Scientist: One feature of this target's surface catches the eye: a tryptophan, a large and mostly greasy side chain, with a phenylalanine close by. The target is Cupin, from Actinomycetes, and the sequence may be only one domain of it. What should a small binder place against that patch? Here are the two starting chains.
Target, Cupin: MEITRTRPGSQAGPAEHFTGTVWLDELAAPPAPSRLRLFSVHFAPGARTAWHRHPHGQVLHVTEGVGLVQRRGGPVEEIRAGDTVWTAPGEWHWHGATPGTFMTHLALVEAAEDGTTADWGCLTDDRTTDDAERAV
Starting design, an 87-residue minibinder: DEARAALLALAREVAAELFASEEEDEPGVLYERRIEDEEGEPVVEIFKYKFEDGSFAWKVMRGYWPRGSGTAPSRAEAVAQVREALR

Backbone model:
């Protein structure tokens, strides 16, 4: 059993994967044979991920604020603190904060055998969110 | 220790009154203050974001965990809201 009591430094979300200001805290990355990865992800107002997918799905749990999420082929949905989102393996989606609020969520993913946690597509804008089928 | 030195002297008096005027608040820019203990460990983090209409969004962290967030029509109101979130 290992207890982490100190906070690791935050990582900035790279611009090729995020619009606006996003930062991440890696909360857990247990050693093999575990492939669990747990993050706390912080979005400034209006900040968003690019379109992306996870090889084994993702659980998002909103811990603070109000956010937006959209799966490919679906509508933009609002999510709030306390909400949990499951994205299925291979499902293209994006998420972020609303224009007027911060949003923070936990992200739980399972890394693929090669260590990959996500595949990344287009950055989000009004055109790609209006035509989600073309965004990737 | 003692409610962590009265939560680091109420997050160093609400981050010297929410980052004071020494910093020019530019709309669309995220500003941050980290309040650390003697060992350099961040105990409280405060974030400020100004909108074009002059209003603010704010966020407070305690350790890894969000403590609160909100919006305020002015810096003074943001200070008041952050102070309450720190309690």
């Amino acid at each position: 059993m290992e207890i982490t009591r100190t906070r690791p430094g935050s990582q900035a979300g790279p611009a090729e994967h995020f619009t606006g200001t996003v930062w991440l805290d890696e909360l857990a990355a247990p050693p093999a044979p575990s492939r669990l990865r747990l993050f706390s992800v912080h979005f400034a107002p209006g900040a968003r991920t690019a379109w992306h997918r996870h090889p084994h799905g993702q659980v998002l749990h909103v811990t603070e604020g109000v956010g937006l999420v959209q799966r490919r082929g679906g509508p933009v949905e609002e999510i709030r603190a306390g909400d949990t989102v499951w994205t299925a393996p291979g499902e293209w989606h994006w998420h972020g904060a609303t224009p007027g609020t911060f949003m923070t969520h936990l992200a739980l993913v399972e890394a693929a055998e090669d260590g990959t946690t996500a595949d990344w597509g287009c950055l989000t804008d009004d055109r790609t969110t209006d035509d989600a089928e073309r965004a990737v | 220790d003692e409610a962590r030195a009265a939560l680091l002297a109420l997050a160093r008096e609400v981050a010297a009154e929410l980052f004071a005027s020494e910093e020019e608040d530019e709309p669309g820019v995220l500003y941050e203050r980290r309040i650390e203990d003697e060992e350099g460990e961040p105990v409280v983090e405060i974030f400020k974001y100004k909108f074009e209409d002059g209003s603010f969004a704010w966020k407070v962290m305690r350790g890894y965990w969000p403590r609160g967030s909100g919006t305020a029509p002015s810096r003074a109101e943001a200070v008041a809201q952050v102070r309450e979130a720190l309690r």

Colleague: The tryptophan is Cupin's W23 and the phenylalanine its F102. In the starting model, the binder's L30, F47 and K59 all lie against both. The binder's fourth strand runs beside Cupin's E64, and its Y64 reaches Cupin's loop around T6 and R7. Everything here about structure and binding is computed; none of it has been measured.

Scientist: Start in the binder's third strand, where the small A57 rests on Cupin's F102. Does A57K strengthen or weaken the complex with the target?

Colleague: It is predicted to weaken it greatly, so the template stays as it was. The model gives no reliable placement for K57, so its contacts can't be read. Probably a long, charged side chain suits a spot beside a phenylalanine poorly.

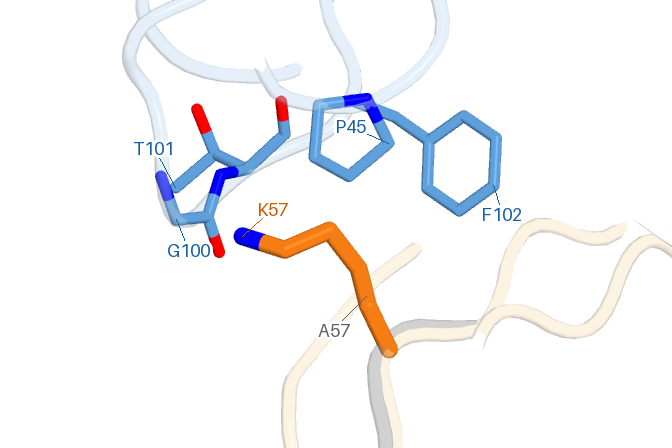
Close-up of A57K laid onto the earlier design's pose, with the old side chain gray, the new one orange and Cupin's P45, G100, T101 and F102 blue. Only one of the repeated predictions is pictured each time, with dashes for its possible hydrogen bonds; only those that persist from model to model count as bonds in the text.

Scientist: Now a greasy residue there, in company: A57I/P66G/G68A. The last two are in the binder's fourth strand, where P66 sits against Cupin's E64 and T104, and G68 makes a backbone hydrogen bond to E64. What is the expected outcome relative to the template?

Colleague: Likely much impaired, and the template is kept. Again the model can't place the new residues with confidence. Isoleucine is bulkier than alanine, and glycine gives up proline's contact surface, so either could hurt; the three substitutions can't be separated.

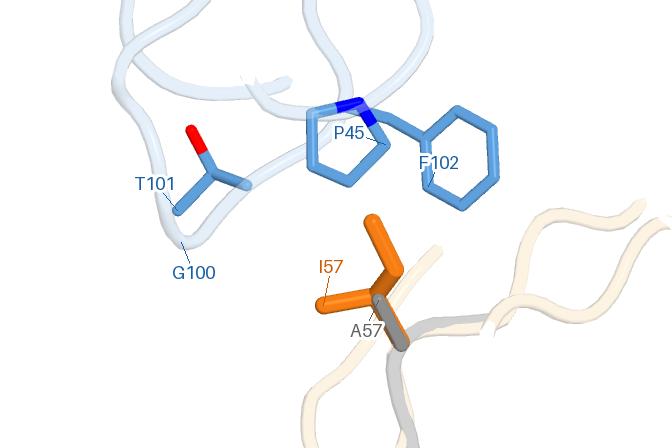
Close-up of A57I laid onto the earlier design's pose, with Cupin's P45, G100, T101 and F102.

Scientist: On to the binder's loop residue Y64. Its ring covers Cupin's T6, R7, P8 and L27, and its side chain hydrogen-bonds to the backbone of T6 and R7. Does Y64Q improve the affinity for the target?

Colleague: No, affinity is predicted to drop, though less severely than in the two designs before. The template is unchanged. Q64 has no dependable modelled position. Glutamine is polar but has no ring, so the lost aromatic surface is a reasonable suspect.

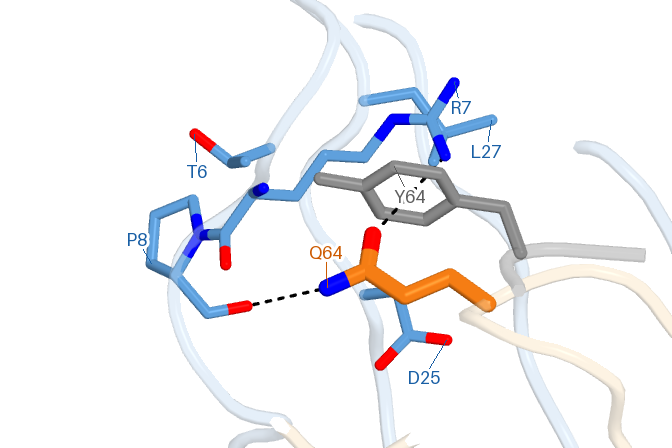
Close-up of Y64Q, with Cupin's T6, R7, P8, D25 and L27.

Scientist: Next, P42I/P66M/G68A. The binder's P42 is in a loop with no steady contact to Cupin, while P66 and G68 have the E64 and T104 contacts already described. Is binding raised, lowered or preserved?

Colleague: Lowered by a wide margin, according to the prediction, so the template carries on. No new contact can be read with confidence. P66 and G68 have now changed together twice with poor results, once with glycine and once with methionine at 66, but neither position has been tested alone.

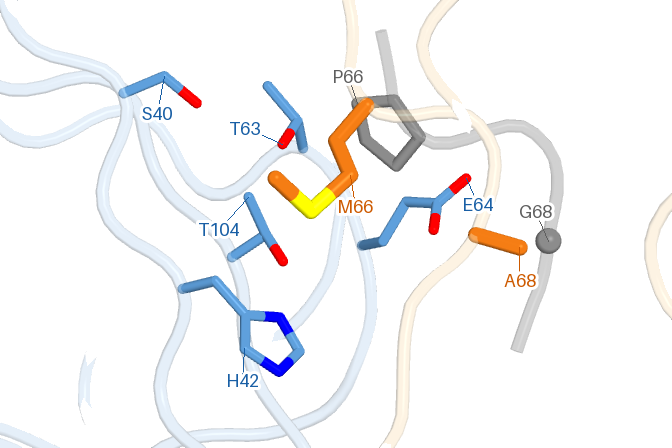
Close-up of P66M and G68A, with Cupin's S40, H42, T63, E64 and T104.

Scientist: Then the binder's second strand, where F47 lies on both W23 and F102 of Cupin. Does F47K strengthen or weaken the complex?

Colleague: Neither, by prediction: it comes out about level, and the template is not replaced. K47 still rests on Cupin's W23 but leaves F102, and the binder's K59 loses its hydrogen bond to Cupin's H42. Perhaps the carbon chain of lysine covers enough of the tryptophan to compensate.

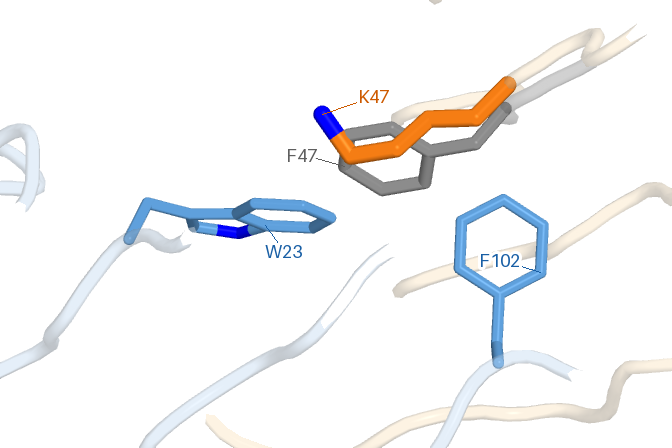
Close-up of F47K, with Cupin's W23 and F102.

Scientist: Consider the binder's loop residue E41, which has no steady contact with Cupin. What is the expected outcome of E41Y relative to the template?

Colleague: Likely improved, so E41Y is carried forward and its design becomes the template. Y41 now lies against Cupin's R7, although the binder's Y64 gives up its contact with T6. A tyrosine ring offers a broad face to an arginine side chain, which plausibly explains the gain.

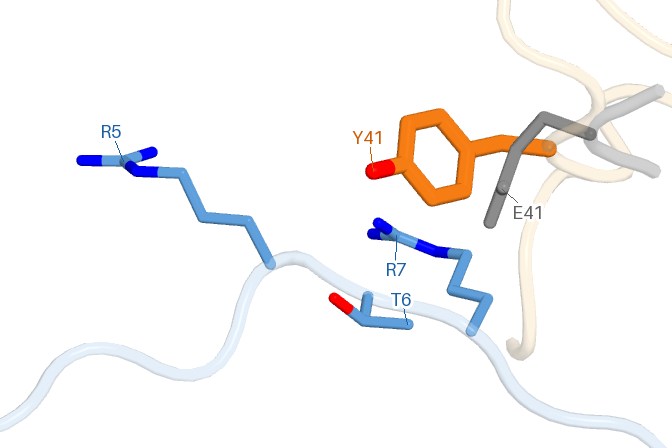
Close-up of E41Y, with Cupin's R5, T6 and R7.

Scientist: With Y41 in place, take K50R/F51N/K59L. In the binder's second strand, K50 has no steady contact and F51 touches Cupin's P45 and G100. In the third, K59 has a salt bridge with E64, hydrogen bonds to H42 and T104, and a contact with F102. Does the trio improve affinity?

Colleague: Yes, affinity is predicted to improve greatly, and all three substitutions enter the template. L59 gives up the polar bonds and settles on Cupin's W23 and F102. N51 hardly meets P45 and G100, and R50 still has no steady contact. Elsewhere on the binder, A57 gains P45, Y64 regains T6, and P66 touches T104. A greasy leucine should suit the two aromatic residues, but the trio moved together, so the credit stays shared.

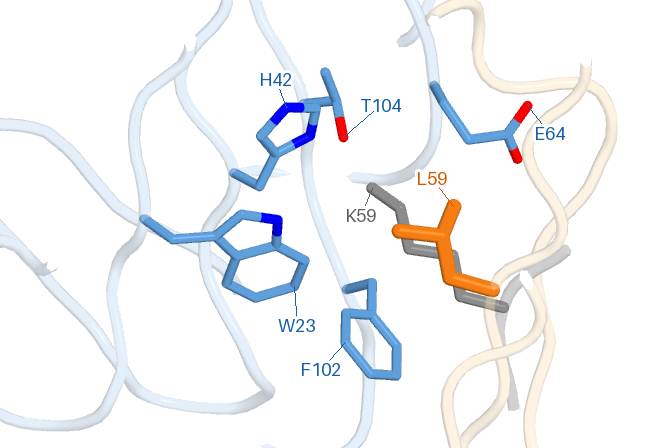
Close-up of K59L, with Cupin's W23, H42, E64, F102 and T104.

Scientist: Against that new template, V29T changes a binder loop residue without a steady contact. Is binding raised, lowered or preserved?

Colleague: Preserved, more or less, in the prediction, and the template stays. T29 makes no steady contact either. The binder's Y64 loses its touch on Cupin's T6, apparently at little cost.

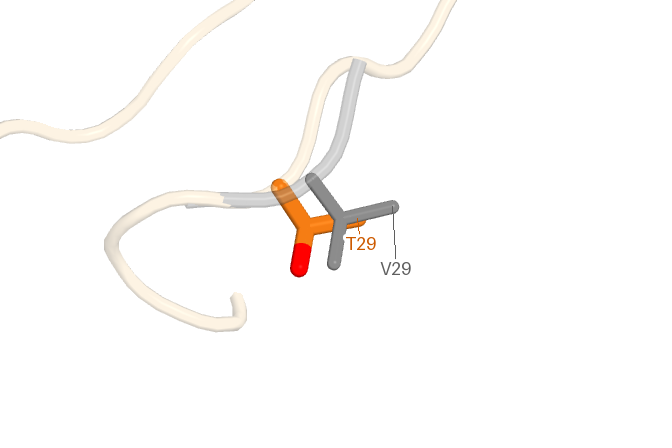
Close-up of V29T, with no target residue near enough to be drawn.

Scientist: The neighboring L30 is busier, lying on Cupin's T21, W23 and F102. Does L30G/E39Q/G40N strengthen or weaken the complex? E39 and G40, also in binder loops, only graze T6.

Colleague: It is predicted to weaken it, so the template holds. G30 keeps just a backbone hydrogen bond to Cupin's T21, while Q39 and N40 have no steady contact. The whole pose shifts: the binder's E32 moves onto W23, but L59 leaves W23 and Y64 loses its bond to the backbone of R7. Glycine has no side chain to cover the aromatics, a likely factor among three changes.

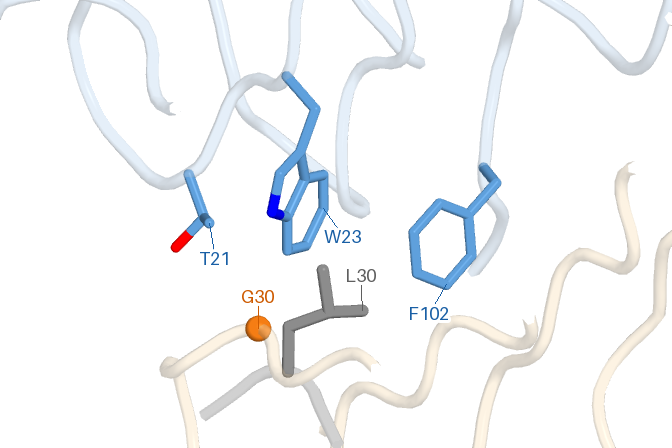
Close-up of L30G, with Cupin's T21, W23 and F102.

Scientist: What is expected of L59K/W65Y/S69Q relative to the template? The binder's L59 covers W23 and F102. In its fourth strand, W65 lies on Cupin's T63 and L106, and S69 hydrogen-bonds to E64 through both backbone and side chain.

Colleague: Likely far worse than the template, which remains. K59 recovers the salt bridge with E64 and the hydrogen bond to T104, but not W23. Y65 has no steady contact, and Q69 swaps its bonds to E64 for one to the backbone of F102. Regained charge pairing evidently doesn't rescue this combination; which change does the most harm is unclear.

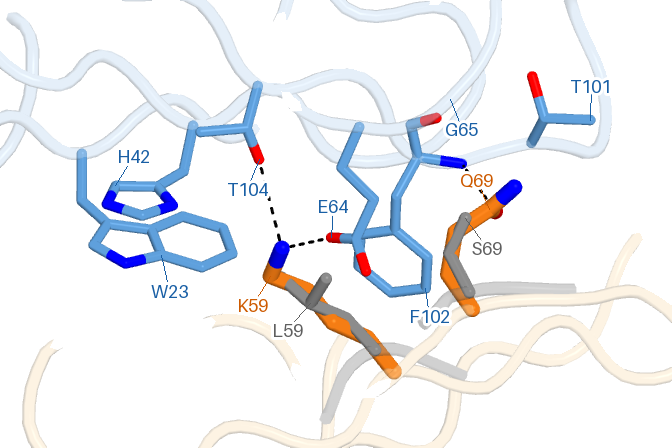
Close-up of L59K and S69Q, with Cupin's W23, H42, E64, G65, T101, F102 and T104.

Scientist: Try a larger aromatic at 59, in Y49F/L59W/G68R. The binder's Y49, in strand two, touches Cupin's A44, P45 and F102, L59 covers W23 and F102, and G68 now barely meets E64. Does this improve affinity?

Colleague: No, affinity is predicted to drop sharply, and the template stands. W59 does touch W23, H42 and F102, and R68 forms a salt bridge with E64. But F49 keeps only P45, the pose shifts, and the binder's L30 leaves W23. Perhaps the bulk added at 59 and 68 forces that shift, though the design can't say which change matters.

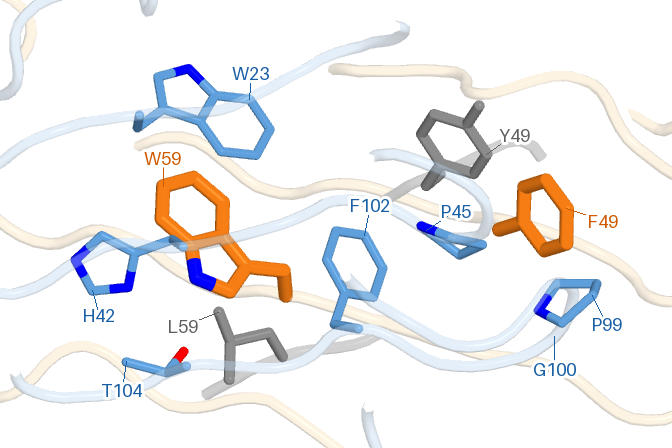
Close-up of L59W and Y49F, with Cupin's W23, H42, P45, P99, G100, F102 and T104.

Scientist: S21D is in a binder loop, at a residue with no steady contact to Cupin. Is binding raised, lowered or preserved?

Colleague: Roughly preserved, by prediction, with no change of template. D21 doesn't reach Cupin steadily. The binder's N51 picks up G100 and Y64 drops T6, small shifts that seem to matter little.

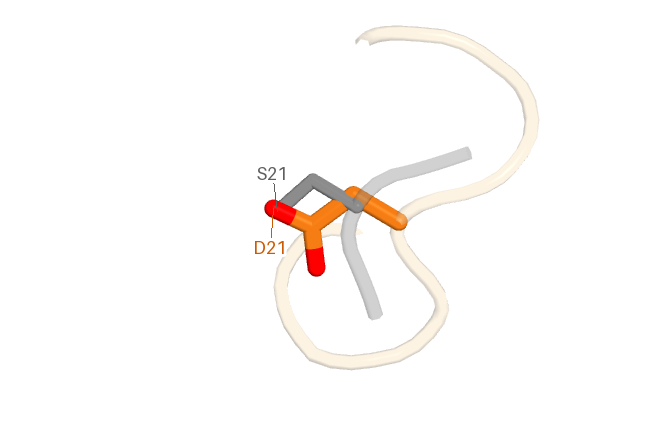
Close-up of S21D, with no target residue near enough to be drawn.

Scientist: Does L30Q/M61F/W65F strengthen or weaken the complex? The binder's L30 covers T21, W23 and F102, M61 in strand three lies on H42, and W65 touches T63 and L106.

Colleague: It is predicted to weaken it severely, so the template is retained. Q30 gains a hydrogen bond to Cupin's H42 but loses W23, which the binder's F47 and L59 also leave. F61 moves from H42 to T104, and F65 has no steady contact. Losing greasy cover over the tryptophan is the likeliest common thread, with no single culprit.

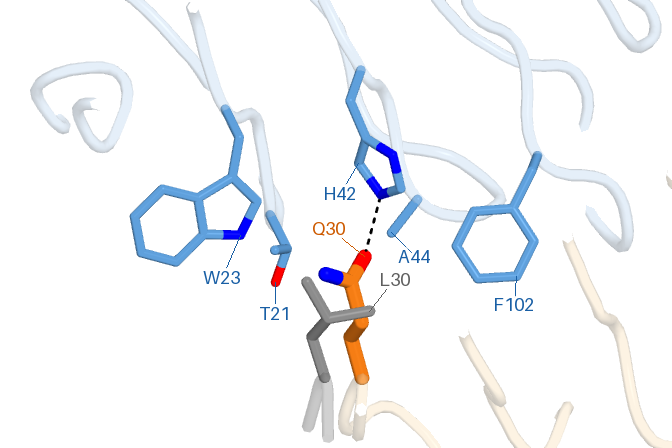
Close-up of L30Q, with Cupin's T21, W23, H42, A44 and F102.

Scientist: Here is P66 by itself. In the template it touches Cupin's T63, E64 and T104. What is the expected outcome of P66W?

Colleague: Likely much impaired, and the template is kept. W66 leaves all three residues for Cupin's H42, and the pose shifts, costing contacts made by the binder's Y41, Y49 and A57. Tryptophan is probably too large here, and this time the loss belongs to position 66 alone.

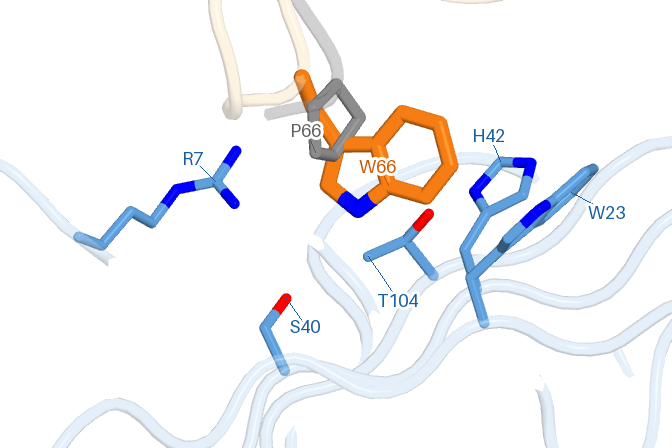
Close-up of P66W, with the old binder laid onto the new pose and Cupin's R7, W23, S40, H42 and T104.

Scientist: Would Y49F/Y64F/P66L improve affinity? The first two remove a hydroxyl each. The binder's Y49 touches A44, P45 and F102, Y64 covers T6 and R7 and bonds to the backbone of R7, and P66 is as before.

Colleague: No, a large drop in affinity is predicted, and the template survives. F64 still covers T6, R7 and P8 but can't make the hydrogen bond. F49 keeps only P45, and L66 loses T63. The missing hydroxyls may contribute, but the three effects are tangled.

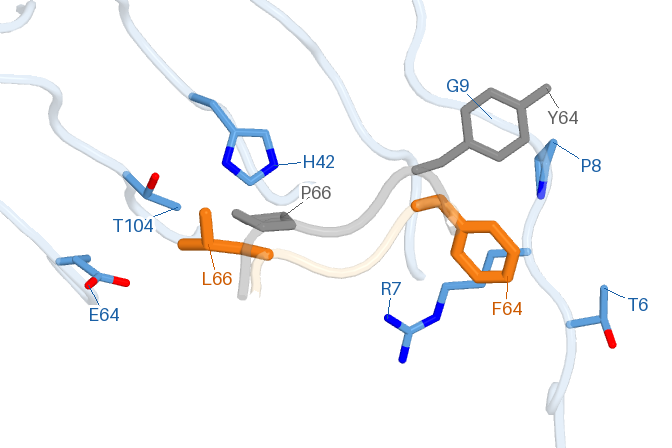
Close-up of Y64F and P66L, with the old binder laid onto the new pose and Cupin's T6, R7, P8, G9, H42, E64 and T104.

Scientist: S69A also removes a hydroxyl, this time alone, from the binder residue that bonds to E64 through backbone and side chain. Is binding raised, lowered or preserved?

Colleague: Lowered greatly, the prediction says, so the template stays. A69 keeps the backbone hydrogen bond, but the side-chain bond and the packing against E64 are gone. Alanine can't hydrogen-bond through its side chain, which probably matters beside a charged glutamate.

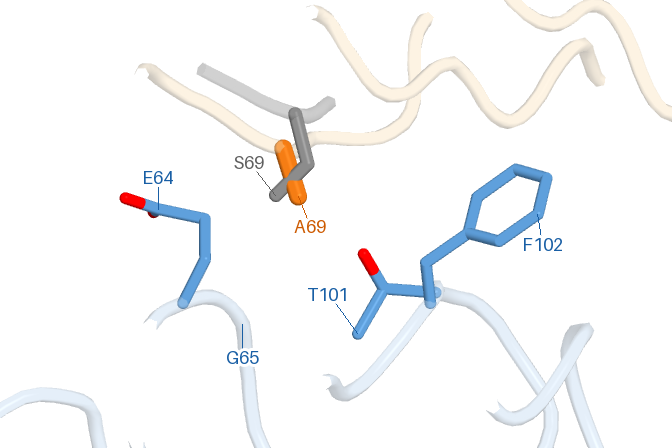
Close-up of S69A, with Cupin's E64, G65, T101 and F102.

Scientist: And R67L, in the same binder strand, where R67 only grazes E64: does it strengthen or weaken the complex?

Colleague: Neither, to any clear extent, in the prediction, and the template is unchanged. L67 has no steady contact. The binder's Y41 and Y64 gain P8, while Y64 loses T6 and A57 loses P45. With so little contact at 67 to begin with, a near-even result is unsurprising.

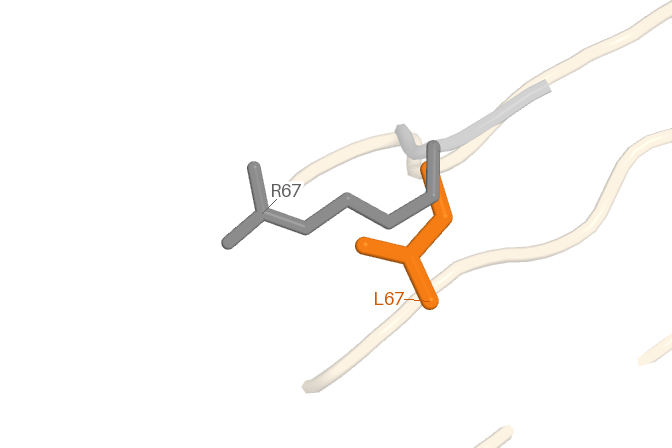
Close-up of R67L, with no target residue near enough to be drawn.

Scientist: That completes the set. Which design stands as the best?

Colleague: The one carrying E41Y/K50R/F51N/K59L, predicted to bind far better than the start.
Best design: DEARAALLALAREVAAELFASEEEDEPGVLYERRIEDEEGYPVVEIFKYRNEDGSFAWLVMRGYWPRGSGTAPSRAEAVAQVREALR

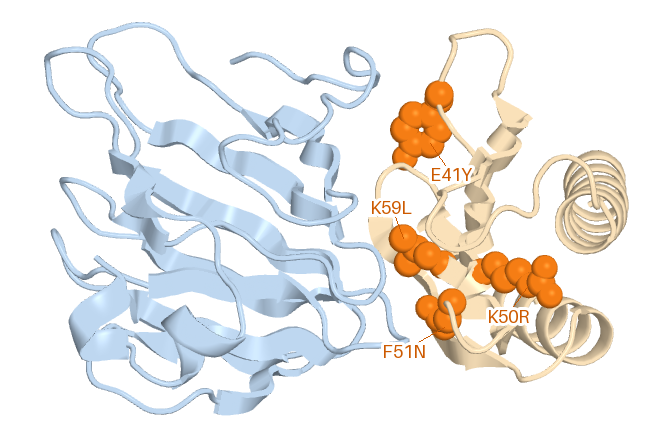
The whole final complex, with Cupin pale blue, the binder pale orange and the side chains that differ from the start shown as orange spheres.

Scientist: So what does this target want from a binder?

Colleague: The predictions favor greasy cover over Cupin's W23 and F102. Leucine at binder positions 30 and 59 supplies it; polar or oversized replacements there did badly, though always in company. F47 helps cover the same pair, but lysine is tolerated. Position 57 should stay small: lysine alone is heavily penalized.

Along Cupin's E64, the predictions favor keeping S69, whose side-chain hydrogen bond looks valuable, and P66, where tryptophan alone fails. W65 covers T63 and L106, and its smaller aromatic replacements appear only in failing combinations. G68 is best left alone, with the same doubt.

At Cupin's T6 and R7, a tyrosine at 41 is favored, and Y64 should keep both ring and hydroxyl; glutamine is predicted to be worse, while the case against phenylalanine is confounded. Y49, over A44, P45 and F102, carries that same caution. Avoid trading greasy cover for charge at 59, even when the charge finds E64. Positions 21, 29 and 67 look free to vary, at least for the changes tried.